Designing an antibody Fv against Crossiella glycine cleavage system protein H

Target, protein H: MFVGHQTLRFTRDHTWVRLQGDTLRVGLTEVLTGGLTGLVEVGLPPLGGALHLLAPCGFLATRTWFGDLFTPAAGLVSERNELLFEDPGLVVRDPYESGWLFELRHTGDPLAGTLDGADYLELVSQVL

Starting Fv: VH: EVQLLESGGGVVQPGGSLRLSCAASGFTFRDYSMNWVRQAPGRGLEWVSAIKSSGGITYYADSVKGRFTISRDNSKNTLYLQMNSLRAEDTAVYYCAKDNPYSSGGWKAFYIDYWGQGTLVTVSS VL: DIVMTQSPLSLPVTPGEPASISCRSSQSLYHILFGNFLDWYLQKPGQSPQLLIYLASYRESGVPDRFSGSGSGTDFTLKISRVEAEDVGVYYCMQSFGDTDTFGQGTRLEIK

Predicted complex (target, then binder):
């Protein structure tokens, strides 16, 4: 459960967000990736690429499901987790640390529309 | 109407090879993942292999890994199964099967919705 | 591989009576976005398998409403509210959560 990450912000697309100065680190929550055991594929945005709200910037897939990833904020990609090219399973085994996806230099308010941990827990509980 | 027509089955000796084909029509073949599932005479179903729509990612049951190769030719709407080093336990009806999407919130899950008529492979010593 | 265990393996039923088939998986098949990756198939005598229920509880188009699926996590049930002669065949559950699909052993439904 993501309860131990109370300083993170979350999105309805099941991403987590960590603000680090003028950059924003983005990853996937255990709610999205938990329980997966097999091969996963992760598509990441290109380094230096411009990310726009509501436009797909990557993907997550397994043999039996697929979905687009969306950025939590507009900005330019400043870093990518290159470990995921060799070991995409990190998004399952260690989603909040080594399984991060990318960082961006954001524009505007990077946390607008994000949820704290309590609100995200409530969102996840309503799906049940 | 979706149609899946398997061919290439027959009788072969242990250690031999066969190539199965599945001709698909009634849907946009290149957009769908495909499967092979087999059924030994008088027995239950065993999933054999799957291939993603682009053909770049493949999956195999442990019982066939290293001996069978799934492939597809999207320009010919055809799925293939190359079966090498055949064994008596590979004797079965082989079905071609299509995945179908279920969409939820912009995400898709896949399940097998249509099966062909099957082609019989007999490996006899 | 995820092991799927069906019970009973043989199910004689009097026409007009209900039938129930159980399927248990060796690990949870539940995903937050899609529910349970568990499908039910019927193979009538001499025919290819046909889809009845997908994702544990959704009935495929054209399947009579006397068929219903339920359950979550590791325990699933297919119910037929009133068995008809055309329902004879072998019923299989299948999981598609993992990298490989696996089937239960099959339940042979027969008219007695």
């Amino acid at each position: 459960m993501f309860v131990g990450h109370q300083t993170l912000r979350f999105t309805r697309d099941h991403t987590w967000v960590r603000l680090q100065g003028d950059t924003l680190r983005v990853g996937l929550t255990e709610v999205l990736t938990g329980g997966l055991t097999g091969l996963v594929e992760v598509g990441l945005p290109p380094l230096g690429g411009a990310l726009h709200l509501l436009a797909p910037c990557g993907f997550l897939a397994t043999r039996t499901w697929f979905g687009d990833l969306f950025t939590p904020a507009a900005g330019l990609v400043s870093e990518r987790n290159e470990l995921l090219f060799e070991d995409p399973g990190l998004v399952v085994r260690d989603p909040y640390e080594s399984g991060w996806l990318f960082e961006l230099r954001h524009t505007g308010d990077p946390l607008a529309g994000t949820l704290d941990g309590a609100d995200y827990l409530e969102l996840v509980s309503q799906v049940l | 109407e979706v149609q899946l027509l398997e061919s290439g089955g027959g009788v072969v000796q242990p250690g031999g090879s066969l190539r199965l084909s599945c001709a698909a029509s009634g849907f946009t073949f290149r957009d769908y993942s495909m499967n092979w599932v087999r059924q030994a005479p008088g027995r239950g179903l065993e999933w054999v292999s799957a291939i993603k729509s682009s053909g770049g990612i493949t999956y195999y049951a442990d019982s066939v890994k290293g001996r069978f190769t799934i492939s597809r030719d999207n320009s010919k709407n055809t799925l293939y199964l190359q079966m090498n080093s055949l064994r008596a336990e590979d004797t079965a009806v082989y079905y071609c099967a299509k995945d179908n999407p279920y969409s939820s919130g912009g995400w898709k899950a896949f399940y097998i919705d249509y099966w062909g008529q099957g082609t019989l492979v007999t490996v006899s010593s | 591989d995820i092991v799927m265990t069906q019970s009973p393996l043989s199910l004689p039923v009097t026409p007009g009576e209900p039938a129930s088939i159980s399927c248990r998986s060796s690990q949870s098949l539940y995903h937050i976005l899609f529910g349970n990756f568990l499908d039910w198939y019927l193979q009538k005598p001499g025919q290819s398998p046909q889809l009845l229920i997908y994702l544990a509880s959704y009935r495929e188009s054209g399947v009579p409403d006397r068929f219903s699926g339920s359950g979550s996590g590791t325990d699933f049930t297919l119910k037929i509210s009133r068995v008809e002669a055309e329902d004879v065949g072998v019923y299989y559950c299948m999981q598609s959560f993992g990298d490989t699909d696996t089937f239960g052993q099959g339940t042979r439904l027969e008219i007695k």

The site centers on target Arg63, Thr64, Trp65 and Phe66, which offer a positive charge, backbone hydrogen-bond partners and aromatic surface. Around them lie Glu41, a loop near Gly35, and the nonpolar Val31, Leu32, Val127 and Leu128.

Binder residues are marked HC (heavy chain) or LC (light chain), and unmarked residues belong to the target. Numbering is sequential along each chain. All structures and binding effects here are computed predictions, not measurements.

Step 1. Problem: In the model, does HC p.Ile57Val/p.Phe110Thr with LC p.Phe97Ser/p.Gly98Tyr tighten or loosen the starting complex? Solution: It loosens the modelled complex. In CDR-H3, HC Thr110 keeps the backbone hydrogen bond to Thr64 but loses the ring's packing against Thr64 and Trp65. HC Val57 lets go of Glu41, and LC Ser97 leaves Gly35 and Leu36. Both new LC residues reach Thr37, apparently too little compensation. The starting design remains the running best.

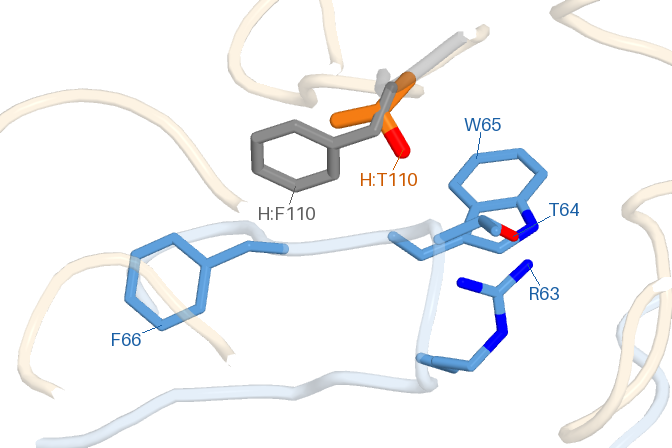
HC p.Phe110Thr near Thr64 and Trp65, with the old side chain gray, the new one orange and target residues blue. In every panel, a dashed line is a polar contact in that particular model; the text follows the consensus of the predictions, so the two can differ.

Step 2. Problem: Would HC p.Trp107Tyr/p.Lys108Gly with LC p.Phe34Trp make a stronger or weaker candidate? Solution: Weaker, the model suggests. HC Trp107 in CDR-H3 spans Leu32, Leu60, Trp65, Phe66 and Gly67, whereas tyrosine holds only Gly67. HC Gly108 keeps its backbone bond to Phe66, and LC Trp34 adds contacts there. Losing the broad HC indole probably outweighs that gain.

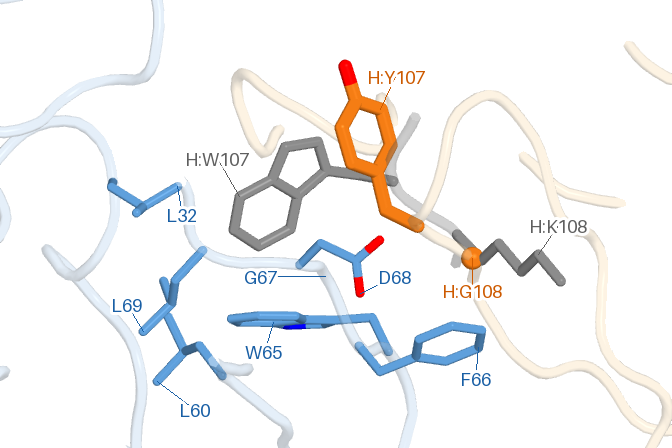
HC p.Trp107Tyr/p.Lys108Gly near Leu32, Trp65, Phe66 and Gly67.

Step 3. Problem: Indicate whether HC p.Ile57Leu/p.Lys108Thr/p.Phe110Pro raises, lowers or preserves predicted binding. Solution: It lowers predicted binding sharply. Proline has no amide hydrogen to donate, and HC Pro110 loses the backbone bond to Thr64 along with the Trp65 contact. The bond from LC Ser96 to Thr64 also disappears. HC Leu57 still meets Glu41 and HC Thr108 adds packing against Phe66, leaving proline the likeliest cause.

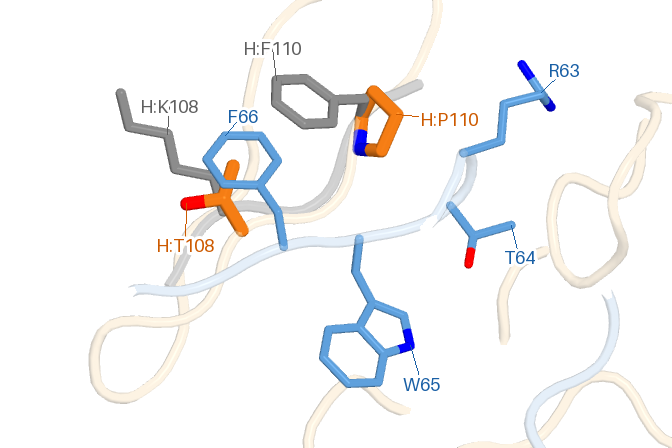
HC p.Lys108Thr/p.Phe110Pro beside target Arg63 through Phe66.

Step 4. Problem: Does HC p.Ile57Arg/p.Gly106Ser/p.Lys108Thr with LC p.Ile32Val tighten or loosen the modelled complex? Solution: It tightens it in the model. In CDR-H2, HC Arg57 forms a salt bridge with Glu41, which isoleucine only rested against, and reaches Leu39. HC Ser106 gains Phe70, HC Thr108 lies against Phe66, and LC Val32 adds His14 to its Val31 and Val127 contacts. Charge pairing and wider packing may both help, though no substitution is isolated. All four enter the running best.

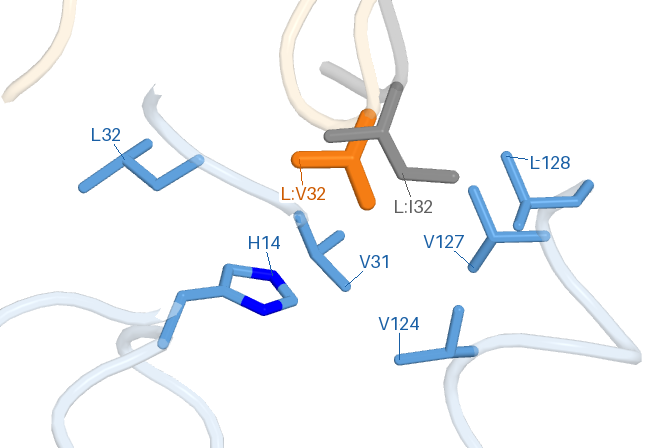
LC p.Ile32Val among His14, Val31 and Val127.

Step 5. Problem: Would LC p.Tyr30Phe be a stronger or weaker candidate than the running best? Solution: Neither; predicted binding is about the same. Removing this CDR-L1 hydroxyl removes a hydrogen bond to the Val127 backbone, while the ring stays against Leu128. The bond therefore seems to contribute little. The substitution is not carried forward.

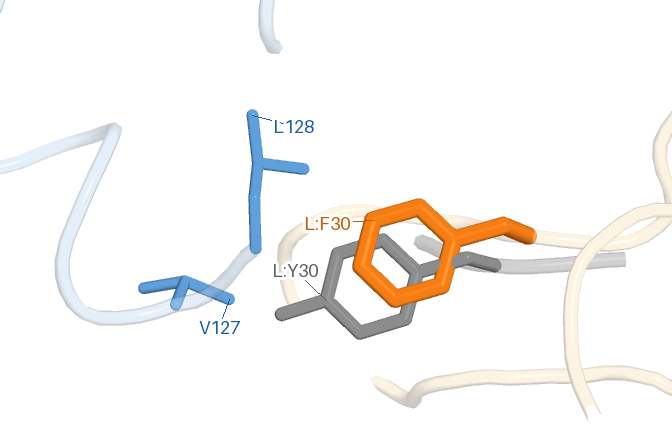
LC p.Tyr30Phe beside Val127 and Leu128.

Step 6. Problem: Does HC p.Arg57Lys/p.Thr108Lys with LC p.Val32Glu/p.Phe37Pro raise, lower or preserve predicted binding? Solution: Predicted binding falls steeply. HC Lys57, though still positive, loses the Glu41 salt bridge, and HC Lys108 gives up packing against Phe66. LC Glu32 only grazes Val31 and Val127, nonpolar neighbors that probably suit a carboxylate poorly. LC Pro37 loses the ring's contact with Trp65, so the damage has several possible sources.

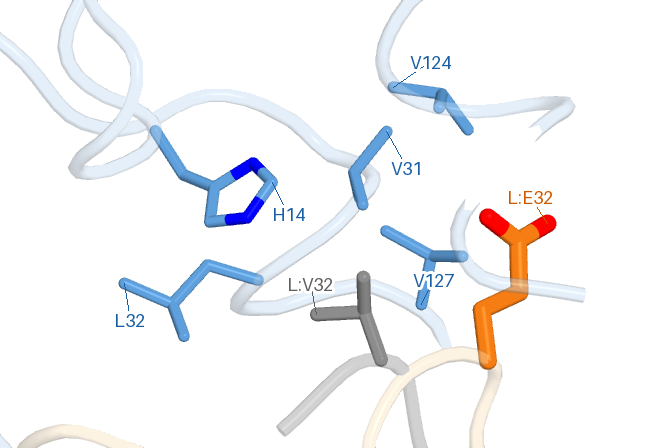
LC p.Val32Glu near His14, Val31, Val124 and Val127.

Step 7. Problem: In the model, does LC p.Ser96Asn/p.Phe97Leu/p.Asp101Glu tighten or loosen the complex? Solution: The modelled complex loosens. Within CDR-L3, LC Asn96 adds a hydrogen bond to Arg63, and LC Glu101 retains the salt bridge to it. LC Leu97 only brushes Gly35, where phenylalanine made steady contact. A flat ring may fit better against glycine, but the contacts do not fully explain the result.

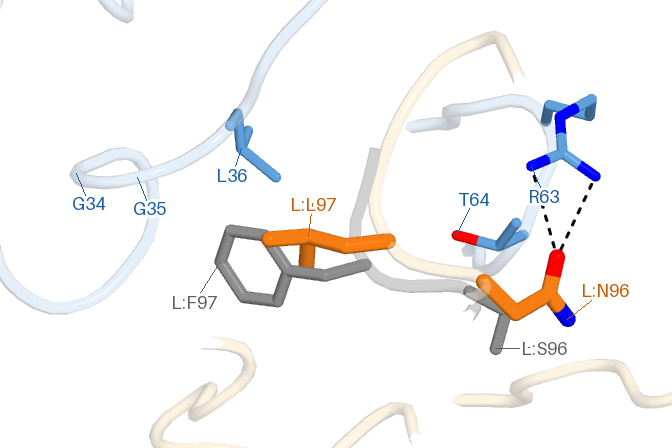
LC p.Ser96Asn/p.Phe97Leu near Gly35, Arg63 and Thr64.

Step 8. Problem: Would HC p.Asn35Gln/p.Ala109Asn with LC p.Phe34Leu/p.Ser96Ile give a stronger or weaker candidate? Solution: Weaker, by prediction. Both HC positions remain marginal to the interface, LC Leu34 still meets Trp65, and LC Ile96 keeps its backbone bond to Thr64. Elsewhere, HC Trp107 and HC Thr108 lose packing against Phe66. The three enlarged side chains may displace CDR-H3, although their own contacts reveal no cause.

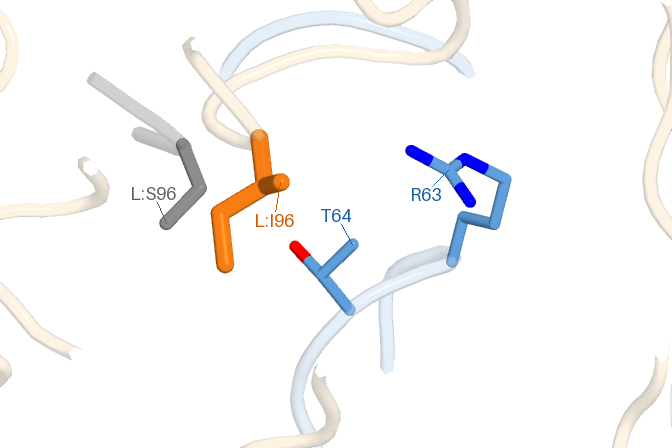
LC p.Ser96Ile beside Arg63 and Thr64.

Step 9. Problem: Indicate whether HC p.Arg57Trp/p.Phe110Tyr with LC p.Val32Ile/p.Phe97Glu raises, lowers or preserves computed binding. Solution: It lowers computed binding greatly. HC Trp57 touches Glu41 but cannot pair with its charge. HC Tyr110 holds Thr64 and Trp65 yet loses Phe66, as does the HC Thr108 side chain. LC Ile32 loses His14, and LC Glu97 scarcely reaches Gly35. Much of what step 4 gained is undone, which plausibly contributes.

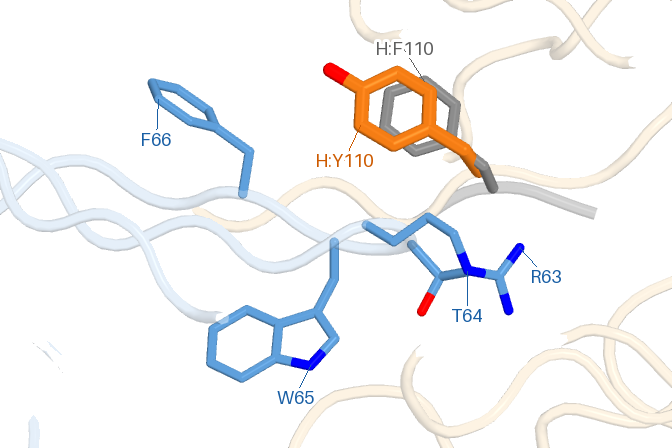
HC p.Phe110Tyr beside Thr64, Trp65 and Phe66.

Step 10. Problem: Does LC p.His31Thr/p.Phe34Trp/p.Phe97Thr tighten or loosen the modelled complex? Solution: The model shows a much looser complex. LC His31 bonds to the Leu32 backbone and lies against Trp65, while the shorter threonine does neither. LC Thr97 trades Gly35 for a faint touch on Thr37, and LC Trp34 reaches no new partner beyond Trp65. The two lost rings are likely costs, and the bulkier tryptophan may be another.

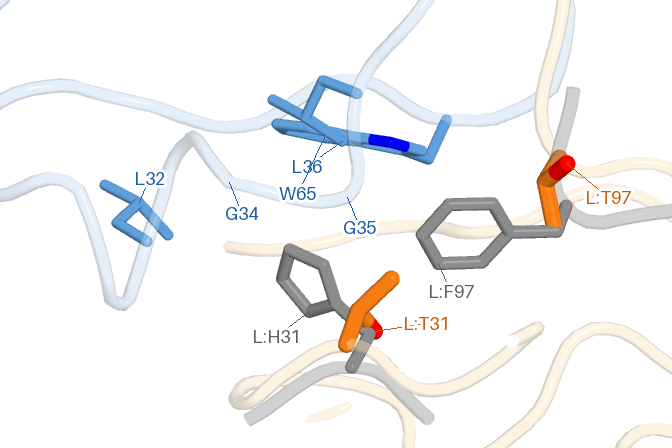
LC p.His31Thr/p.Phe97Thr near Leu32, Gly35 and Trp65.

Step 11. Problem: Would HC p.Ser106Met/p.Trp107Val with LC p.Asp101Trp be a stronger or weaker candidate? Solution: Far weaker, the model predicts. HC Val107 loses Leu32 and Trp65 and only skims Phe66 and Gly67. LC Trp101 forfeits the Arg63 salt bridge, although HC Asp99 forms one instead. HC Met106 gains Asp68 without rescuing the design. As in step 2, shrinking HC Trp107 appears costly.

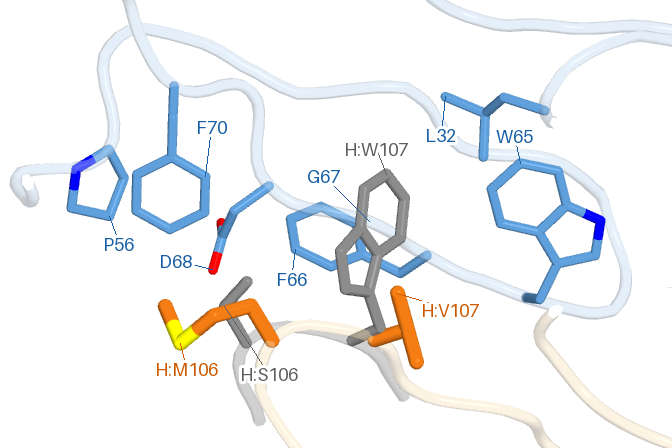
HC p.Ser106Met/p.Trp107Val near Trp65, Phe66, Asp68 and Phe70.

Step 12. Problem: Does HC p.Lys52Asn/p.Tyr59His with LC p.Tyr30Trp/p.Asp99Arg raise, lower or preserve predicted binding? Solution: Predicted binding drops sharply. HC Lys52 in CDR-H2 bonds to the backbone of Thr62 and Arg63, which the shorter asparagine fails to reach. LC Arg99 loses aspartate's hydrogen bonds to Leu39 and Arg63, and its positive charge may repel Arg63. HC His59 and LC Trp30 keep packing against Arg63 and Leu128, respectively.

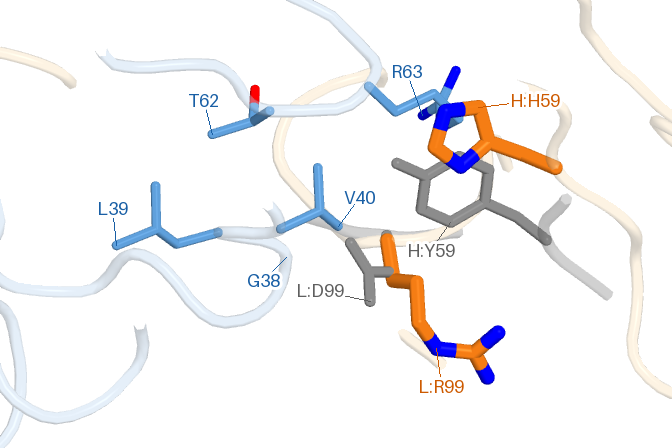
LC p.Asp99Arg and HC p.Tyr59His near Gly38, Leu39 and Arg63.

Step 13. Problem: In the model, does LC p.Phe34Leu alone tighten or loosen the complex? Solution: It tightens the modelled complex. Leucine meets Trp65 as phenylalanine did, but its neighbors shift: LC Phe37 gains Thr64, LC Leu33 exchanges Leu32 for His14, and HC Ser106 gains Asp68. Hydrogen bonds to Thr62 and Leu32 are lost. A smaller nonpolar side chain may let the loops settle better, and the setback in step 8 probably involves its companion substitutions. LC Leu34 joins the running best.

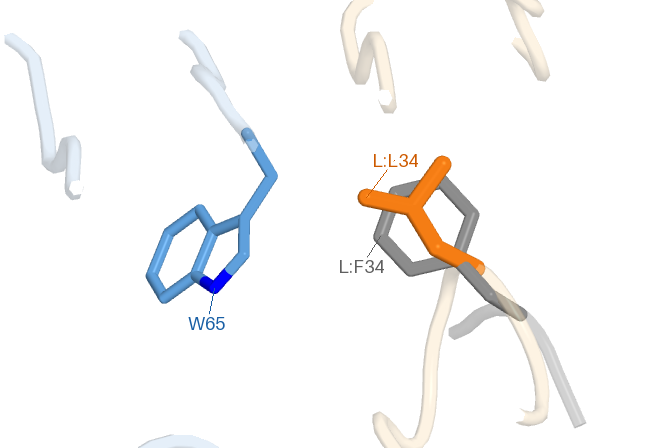
LC p.Phe34Leu beside Trp65.

Step 14. Problem: Would LC p.Tyr30Phe/p.Leu33Lys/p.Thr100Ser be a stronger or weaker candidate? Solution: Stronger, by prediction. LC Phe30 keeps Leu128, LC Lys33 replaces packing against His14 with glancing contact there and at Arg12, and LC Ser100 stays at the fringe of Arg63. These contacts do not explain the gain. It may be indirect, since LC Phe97 picks up Gly35 and LC Asp99 moves a hydrogen bond from Leu39 to Thr37. All three substitutions are kept.

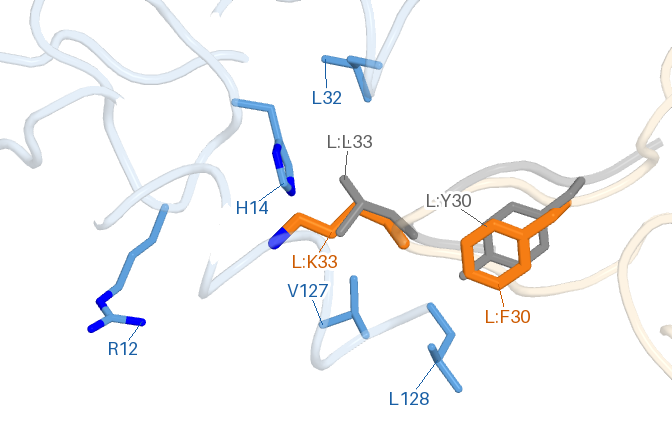
LC p.Tyr30Phe/p.Leu33Lys near Arg12, His14 and Leu128.

The overall best carries HC p.Ile57Arg/p.Gly106Ser/p.Lys108Thr and LC p.Tyr30Phe/p.Ile32Val/p.Leu33Lys/p.Phe34Leu/p.Thr100Ser, and is predicted to bind far better than the starting design.

Final Fv: VH: EVQLLESGGGVVQPGGSLRLSCAASGFTFRDYSMNWVRQAPGRGLEWVSAIKSSGGRTYYADSVKGRFTISRDNSKNTLYLQMNSLRAEDTAVYYCAKDNPYSSGSWTAFYIDYWGQGTLVTVSS VL: DIVMTQSPLSLPVTPGEPASISCRSSQSLFHVKLGNFLDWYLQKPGQSPQLLIYLASYRESGVPDRFSGSGSGTDFTLKISRVEAEDVGVYYCMQSFGDSDTFGQGTRLEIK

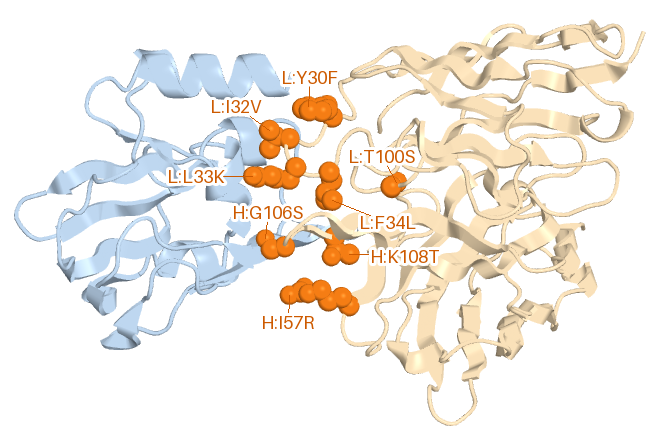
The whole final complex, with the target pale blue, the binder pale orange and side chains that differ from the start as orange spheres.

The predictions favor a binder that pairs with the backbone at Thr64 and Phe66 and covers the nearby aromatic surface. HC Trp107, HC Thr108 and HC Phe110 share that work, while LC His31, LC Leu34 and LC Phe37 surround Trp65. Leucine over phenylalanine at LC position 34 is the only gain traced to a single substitution.

Around this core, they favor matched charges, with HC Arg57 facing Glu41 and LC Asp101 facing Arg63, supported by hydrogen bonds from HC Lys52 and LC Asp99. They also favor the small nonpolar LC Val32 against Val31 and Val127, and the LC Phe97 ring over Gly35. LC position 30 accepts tyrosine or phenylalanine.

The cautions are inferred from combined substitutions. The predictions disfavor shrinking HC Trp107, removing the rings of HC Phe110, LC His31 or LC Phe97, and putting proline at HC position 110 or LC position 37. They also argue against a carboxylate facing the target's valines or an arginine at LC position 99, beside Arg63.